The target was a bacterial Fe-S oxidoreductase, or possibly one domain of it. Its site combined a glycine-containing loop, an acidic stretch, and a helical face where nonpolar residues lay among lysines.

Target sequence: MRDSYKQMLDRASAKTQETSKFFKKLKKIKTAELDNLFLERHIRYSSEIDCLDCANCCRGTGPLIKERDIKRLSKSLSMKPGEFTDTYLQVDEEGDMIFREMPCPFIAGNNYCIVYEDRPTACREYPHTDRQKIAKYLGPTLKNYSICPIVYLVIEDLKKTIP

The starting design, a helical minibinder of 90 residues: NEFSIRRRFLLNVLRQLLKQDFSSLEEFEAAVDRVAESEKSKYTEEQYEKAKQSLKEMLDVLADDDDPNFLADLFKDDDELKEYVYLFTF

Predicted starting complex, target first:
Amino acid sequence: MRDSYKQMLDRASAKTQETSKFFKKLKKIKTAELDNLFLERHIRYSSEIDCLDCANCCRGTGPLIKERDIKRLSKSLSMKPGEFTDTYLQVDEEGDMIFREMPCPFIAGNNYCIVYEDRPTACREYPHTDRQKIAKYLGPTLKNYSICPIVYLVIEDLKKTIP
Amino acid sequence: NEFSIRRRFLLNVLRQLLKQDFSSLEEFEAAVDRVAESEKSKYTEEQYEKAKQSLKEMLDVLADDDDPNFLADLFKDDDELKEYVYLFTF
């Protein structure tokens, strides 16, 4: 992980209570206005952060794997879908597919994701700071504030913009 | 794995809370403690304490000072709840 990204996440961890209080202010903003504030910053900071030079969420948090992800990934890896499932996946108690083990099996030693173009939908959508009705997702966002440099930058920018 | 355990605890507790109506935030908070305790035996002490802390963090952000039944307003069905808990534990 890039040192500047590690420093961001260390700062985020130290500010979690402050940021939780700040999120109460965000709840008071009109839905459409809050969504636009988040989306604009999500787009900006997603372009500034190199996820291939971070990989923090790939090492600690596993995505839910959907049937379409299995089809796409197995084709990308030249495996039968059943072979892919037996090799990489397990079923949890809710019936959902997850990786057998973490860190993610597709992260190389240099943080390179070997399936980046075909990555699971959950990985494409992470960290979800571009969702409509974002106020409902402030819980997941607060969790990701100390995990994802994109979320850190989005929130710290909002603190400067919203008095 | 650790994420599945946390997700299971959160879903089990939240599903039970969603079956109840609360007259006050005090009543809601007492129910949270009671329901979380009822799930404790299913986990190691370390698993339980981490999952309970995650629940408290989630509820602190979601809580509505004026509505002790805010969970029912936020989650209209089990599919919305499952997605939300997944995103929270991702």

Every structure and every effect on binding described here was a computed prediction, presumably a reasonable guess, and none was measured.

At the start, the binder's first helix faced the target's acidic D92, E93 and E94, and its third helix reached target K27, L138 and G139. Its fifth helix and C-terminus spanned the surface from the target's T61–L64 loop to Y137 and P140. Each design was made from the running best and compared with it, beginning with this one.

The first design, F90L, made the modelled interaction much weaker. F90, the binder's terminal residue, had rested against target T61, G62, P63 and Y126, with a backbone hydrogen bond to T61. With leucine there, the binder could not be placed reliably. Leucine keeps the hydrophobic character, so the likely loss was the size and flat face of the ring.

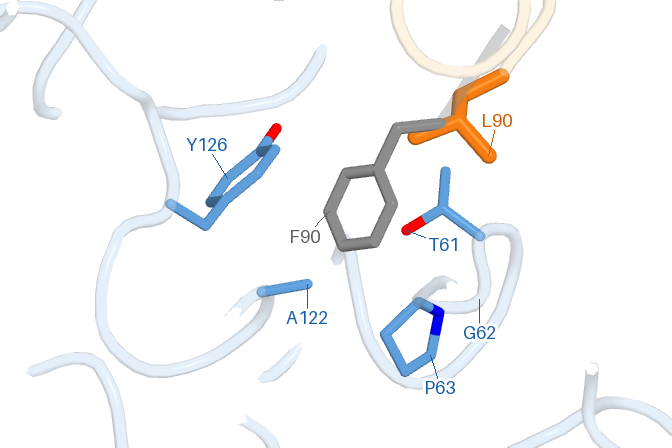
The binder's F90L mutation near target T61, G62, P63 and Y126, with the old side chain in gray, the new one in orange and target residues in blue. The close-ups each come from a single predicted structure, whose polar contacts are dashed; the text counts only contacts that most of the models share.

With F3T, in the first helix, the modelled interaction stayed about the same. The phenylalanine had leaned on target T61, and threonine did likewise, although binder R7 lost its salt bridge to target D92. A ring seemed unnecessary for this contact, but the mutation offered no gain and was not kept.

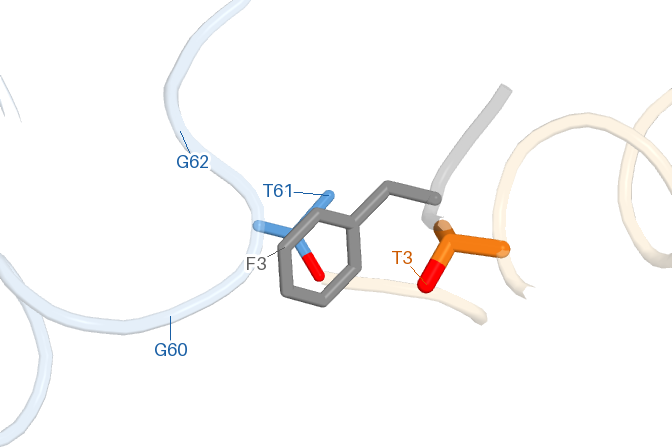
F3T on the binder, beside target G60, T61 and G62.

L87H, in the fifth helix, weakened the modelled interaction sharply. The leucine had been tucked among target H128, R131, Y137 and P140, and the histidine variant had no dependable pose. A polar, rigid ring was probably a poor substitute for an aliphatic side chain in that space.

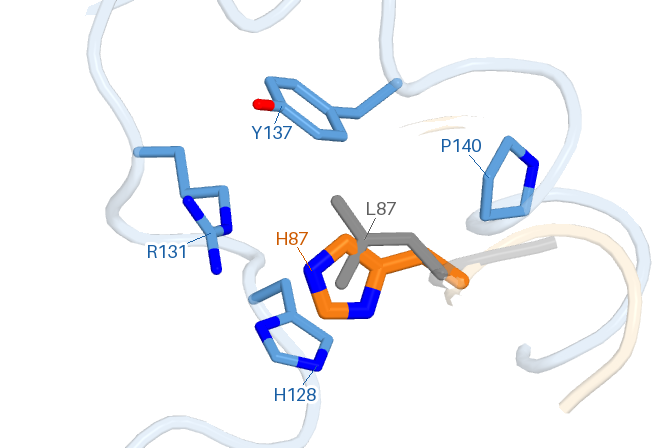
L87H on the binder, among target H128, R131, Y137 and P140.

At the same position, L87Y gave a weaker modelled interaction than the running best, though the drop was smaller than with histidine. Again the binder's placement was uncertain. Tyrosine's larger nonpolar surface may have replaced some of the packing, but both results suggested a preference for leucine's shape and lack of polarity. L87 stayed.

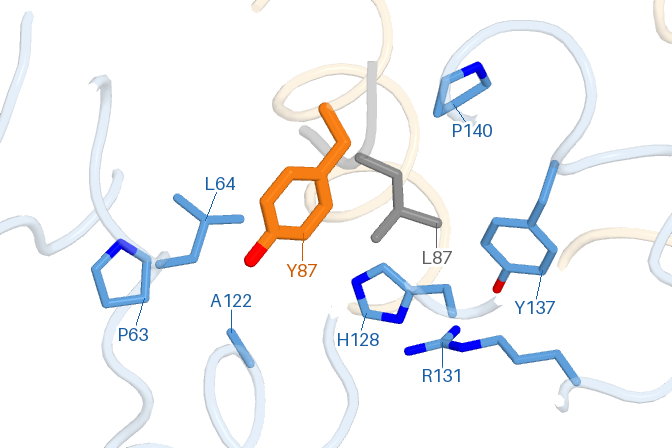
L87Y on the binder, with target P63, L64, H128, R131, Y137 and P140.

Back in the first helix, R7S left the modelled interaction essentially unchanged. Serine gave up the arginine's salt bridge to target D92 and found no lasting partner, while binder F90 gained a backbone hydrogen bond to target K143. Either the bridge contributed little or the new bond compensated for it. The running best kept its arginine.

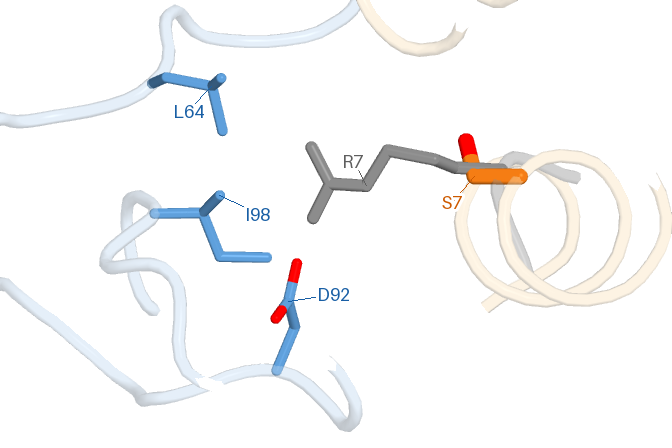
R7S on the binder, near target L64, D92 and I98.

The modelled interaction got weaker with R15N, farther along that helix. R15 had formed a salt bridge with target E94, and the variant yielded no trustworthy complex. Asparagine is shorter and neutral, so it presumably could supply neither the reach nor the charge that the glutamate called for.

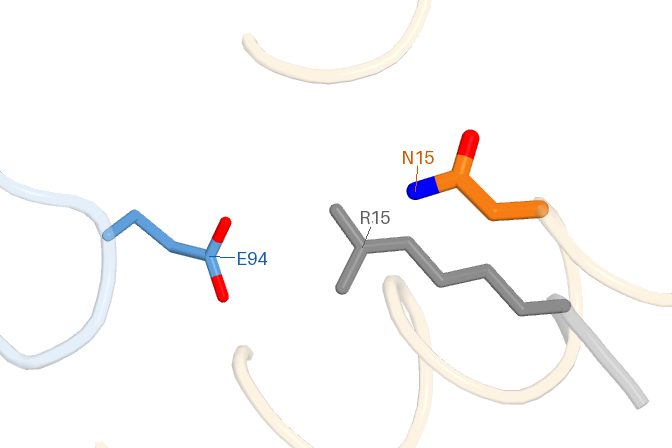
R15N on the binder, opposite target E94.

The next design combined R8V and F90V, and its modelled interaction was far weaker. Binder R8 had lain against target E93 and formed a salt bridge with it, while F90 had covered the patch around target P63 and Y126. Valine offers neither a charge nor a ring, and no clear pose emerged. Given F90L, the terminal mutation might have sufficed, so the cost of R8V remained unknown.

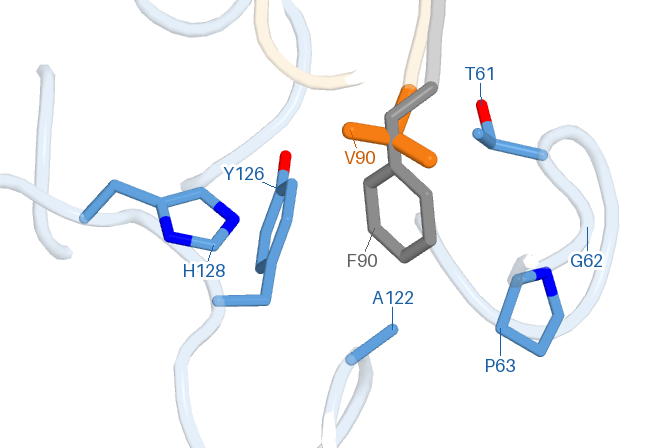
F90V near target T61, G62, P63 and Y126, with the variant laid onto the earlier design's pose.

Pairing A63D with F90H weakened the modelled interaction. A63, in a binder loop, had made a backbone hydrogen bond to target K27, but the variant's position was too uncertain to show whether it survived. The loss was milder than in the other F90 designs, perhaps because histidine retained a flat ring or because aspartate suited the nearby lysine. The two effects could not be separated, and neither mutation was kept.

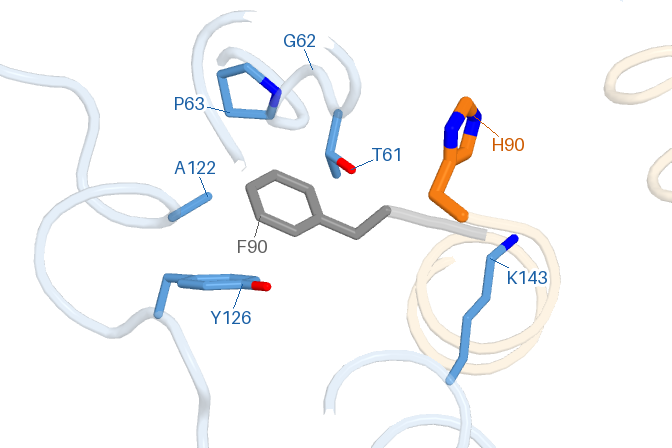
F90H on the binder, with target T61, G62, P63, Y126 and K143.

L11M, a conservative mutation in the first helix, produced a weaker modelled interaction. The leucine had packed against target E94, the partner of binder R15. A more flexible methionine may have supported that arrangement less well, but without a reliable pose the contacts did not settle the cause.

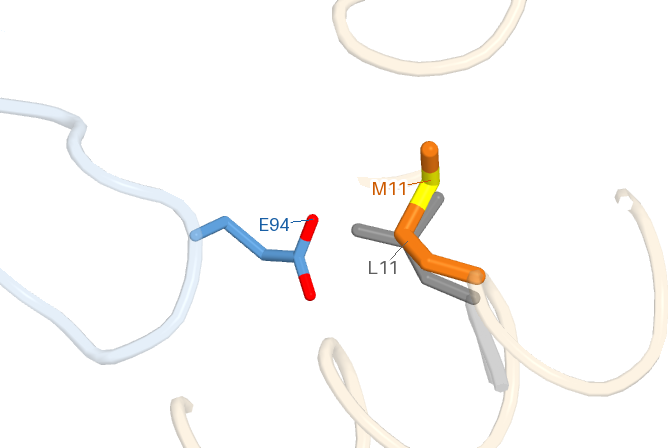
L11M on the binder, next to target E94.

When R7M was tried, the modelled interaction became much weaker. Methionine could not form the salt bridge to target D92, and the binder had no well-defined placement. Yet serine had lost the same bridge without penalty, so the missing charge was an insufficient explanation. Something particular to methionine seemed responsible, and the contacts did not reveal what.

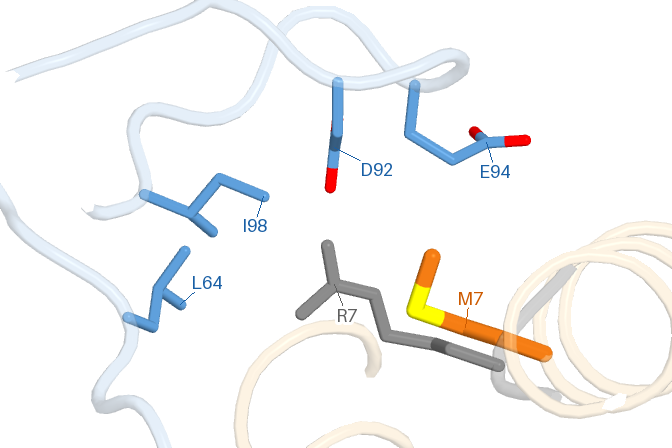
R7M on the binder, near target L64, D92, E94 and I98.

F88P, in the fifth helix, made the modelled interaction weaker. The phenylalanine had lain over target G139 and P140, where glycine's lack of a side chain lets a ring approach the backbone. Proline removes that ring and also lacks the amide hydrogen used in helical bonding. Either could have contributed, as the resulting pose was too doubtful to interpret.

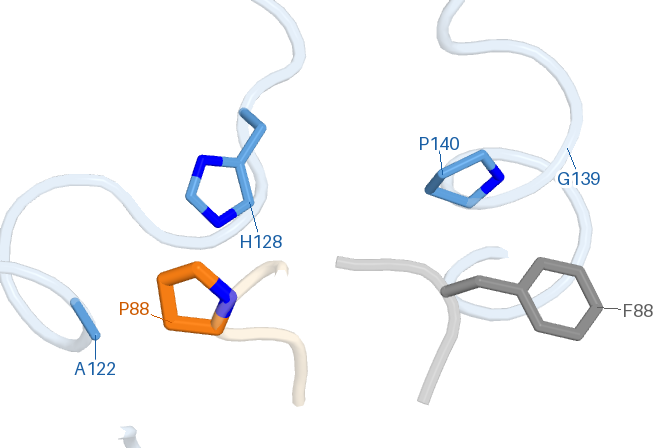
F88P near target H128, G139 and P140, with the variant superimposed on the earlier design's pose.

In the same helix, E83S weakened the modelled interaction greatly. The glutamate had made a salt bridge with target R131, a residue also touched by binder L87, and the serine variant found no convincing position. The charge pair may have helped seat the helix for its nonpolar packing. The starting design was still the running best.

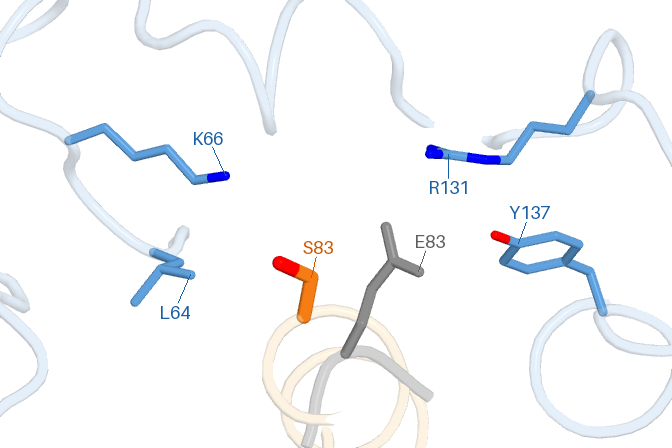
E83S on the binder, with target L64, K66, R131 and Y137.

With F88Y, the modelled interaction got stronger. Tyrosine preserved the ring's packing over target G139 and P140 and extended it to K143. The added hydroxyl plausibly gave a little more reach and a polar tip suited to a lysine neighbour, although no hydrogen bond was seen there. This design became the running best.

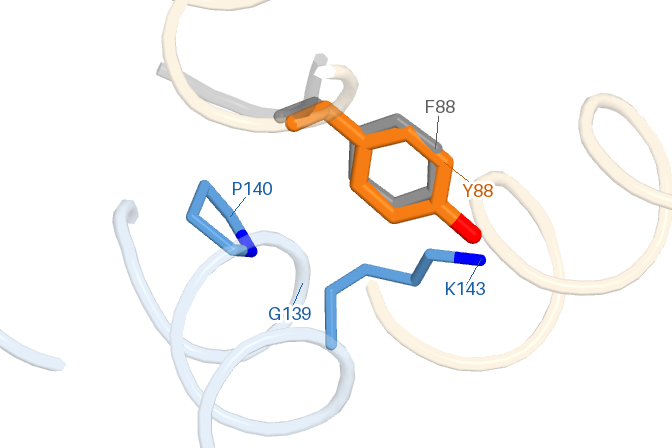
F88Y on the binder, against target G139, P140 and K143.

Y88R, made on that new background, left the modelled interaction far weaker. The tyrosine's seat on target G139, P140 and K143 gave way to an unreliable pose. Arginine removed the ring and would have brought a positive charge close to K143. Together with the proline result, this pointed to a need for an aromatic side chain, and Y88 was retained.

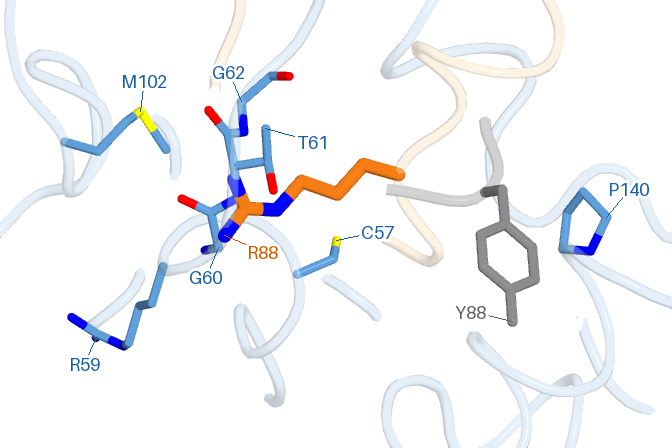
Y88R with target R59, G60, T61, G62, M102 and P140, the variant being laid onto the earlier design's pose.

In the third helix, V61F made the modelled interaction much stronger. Valine had touched target L138 and G139 and made a backbone hydrogen bond to K27. Phenylalanine kept all of this and also reached target F23 and L142. The larger side chain apparently filled a hydrophobic patch between target helices that valine had only partly covered. V61F joined F88Y in the running best.

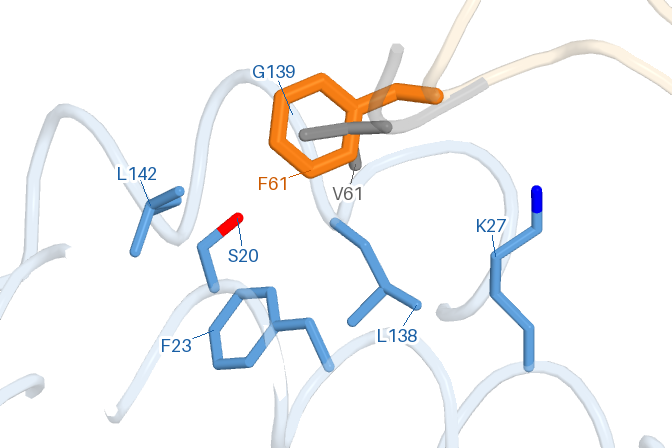
V61F on the binder, among target F23, K27, L138, G139 and L142.

D73N and L74F, neighbours in the fourth helix, together strengthened the modelled interaction. Binder residue 73 had no persistent target contact in either form, while F74 packed against target K136 and made a backbone hydrogen bond to it, just as leucine had. Elsewhere, binder N1 gained a hydrogen bond to the backbone of target F99 and packing on M102, and binder F61 settled against target K27. Binder R7, F75 and K82 lost, respectively, the salt bridge to target D92, packing on K136 and a hydrogen bond to the backbone of E94. The gain may have come from a small reseating of the binder, but neither mutation could be credited alone. Both were carried forward.

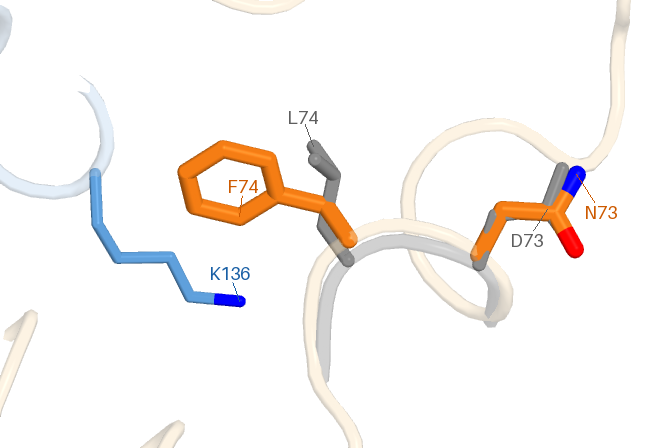
L74F and D73N with target K136, the old binder being laid onto the new pose.

S23E, in a binder loop, made no appreciable difference to the modelled interaction. Neither serine nor glutamate engaged the target steadily. At a distance, binder K82 gained a salt bridge to target E94, binder Y86 traded hydrogen bonds with target D92 and D96 for one to the backbone of L64, and binder F90 lost touch with target C123. These shifts seemed to balance out, and the mutation was not kept.

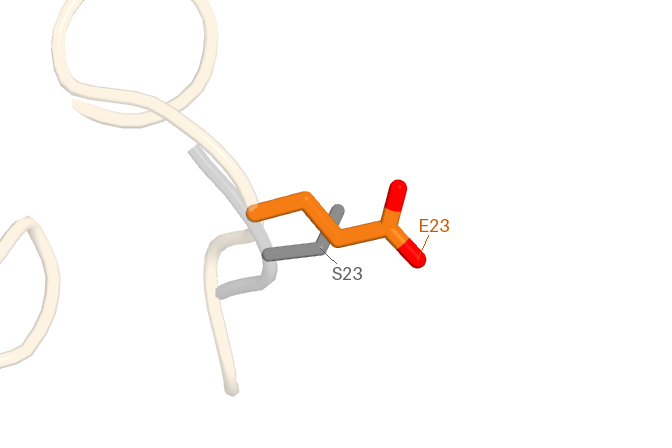
S23E on the binder, with no target residue close enough to be drawn.

The best design overall therefore carried V61F, D73N, L74F and F88Y. Its modelled interaction was much stronger than that of the start, and its interface was predicted with confidence.

Final sequence: NEFSIRRRFLLNVLRQLLKQDFSSLEEFEAAVDRVAESEKSKYTEEQYEKAKQSLKEMLDFLADDDDPNFLANFFKDDDELKEYVYLYTF

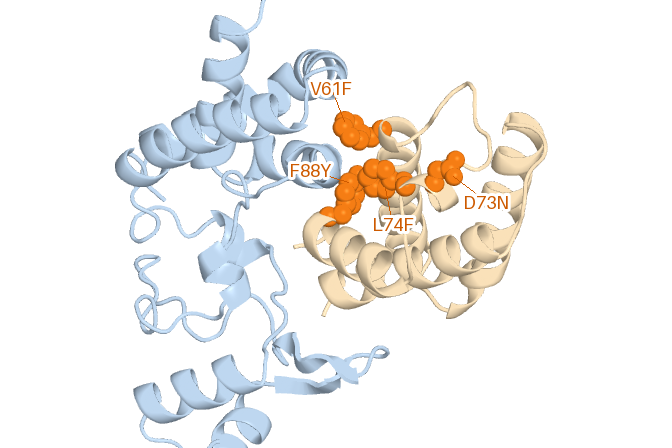
The whole final complex, with the target in pale blue, the binder in pale orange and the side chains changed by V61F, D73N, L74F and F88Y as orange spheres.

For this target, the predictions favored well-fitted nonpolar packing flanked by complementary charges. They preferred phenylalanine at binder position 61, reaching target F23, L138 and L142, and tyrosine at 88, lying over target G139, P140 and K143. They also favored keeping leucine at 87, against target H128, Y137 and P140, and phenylalanine at 90, against target P63 and Y126. Around this core, the preferred arrangement had binder E83 paired with target R131, and binder R15 and L11 meeting target E94. Binder N73 and F74 were favored as a pair.

Binder positions 3 and 23 tolerated the mutations tried, and position 7 accepted serine but not methionine. The predictions argued against polar rings at 87, proline or arginine at 88, smaller aliphatic side chains at 90, methionine at 11, and short neutral residues in place of the charges at 15 and 83.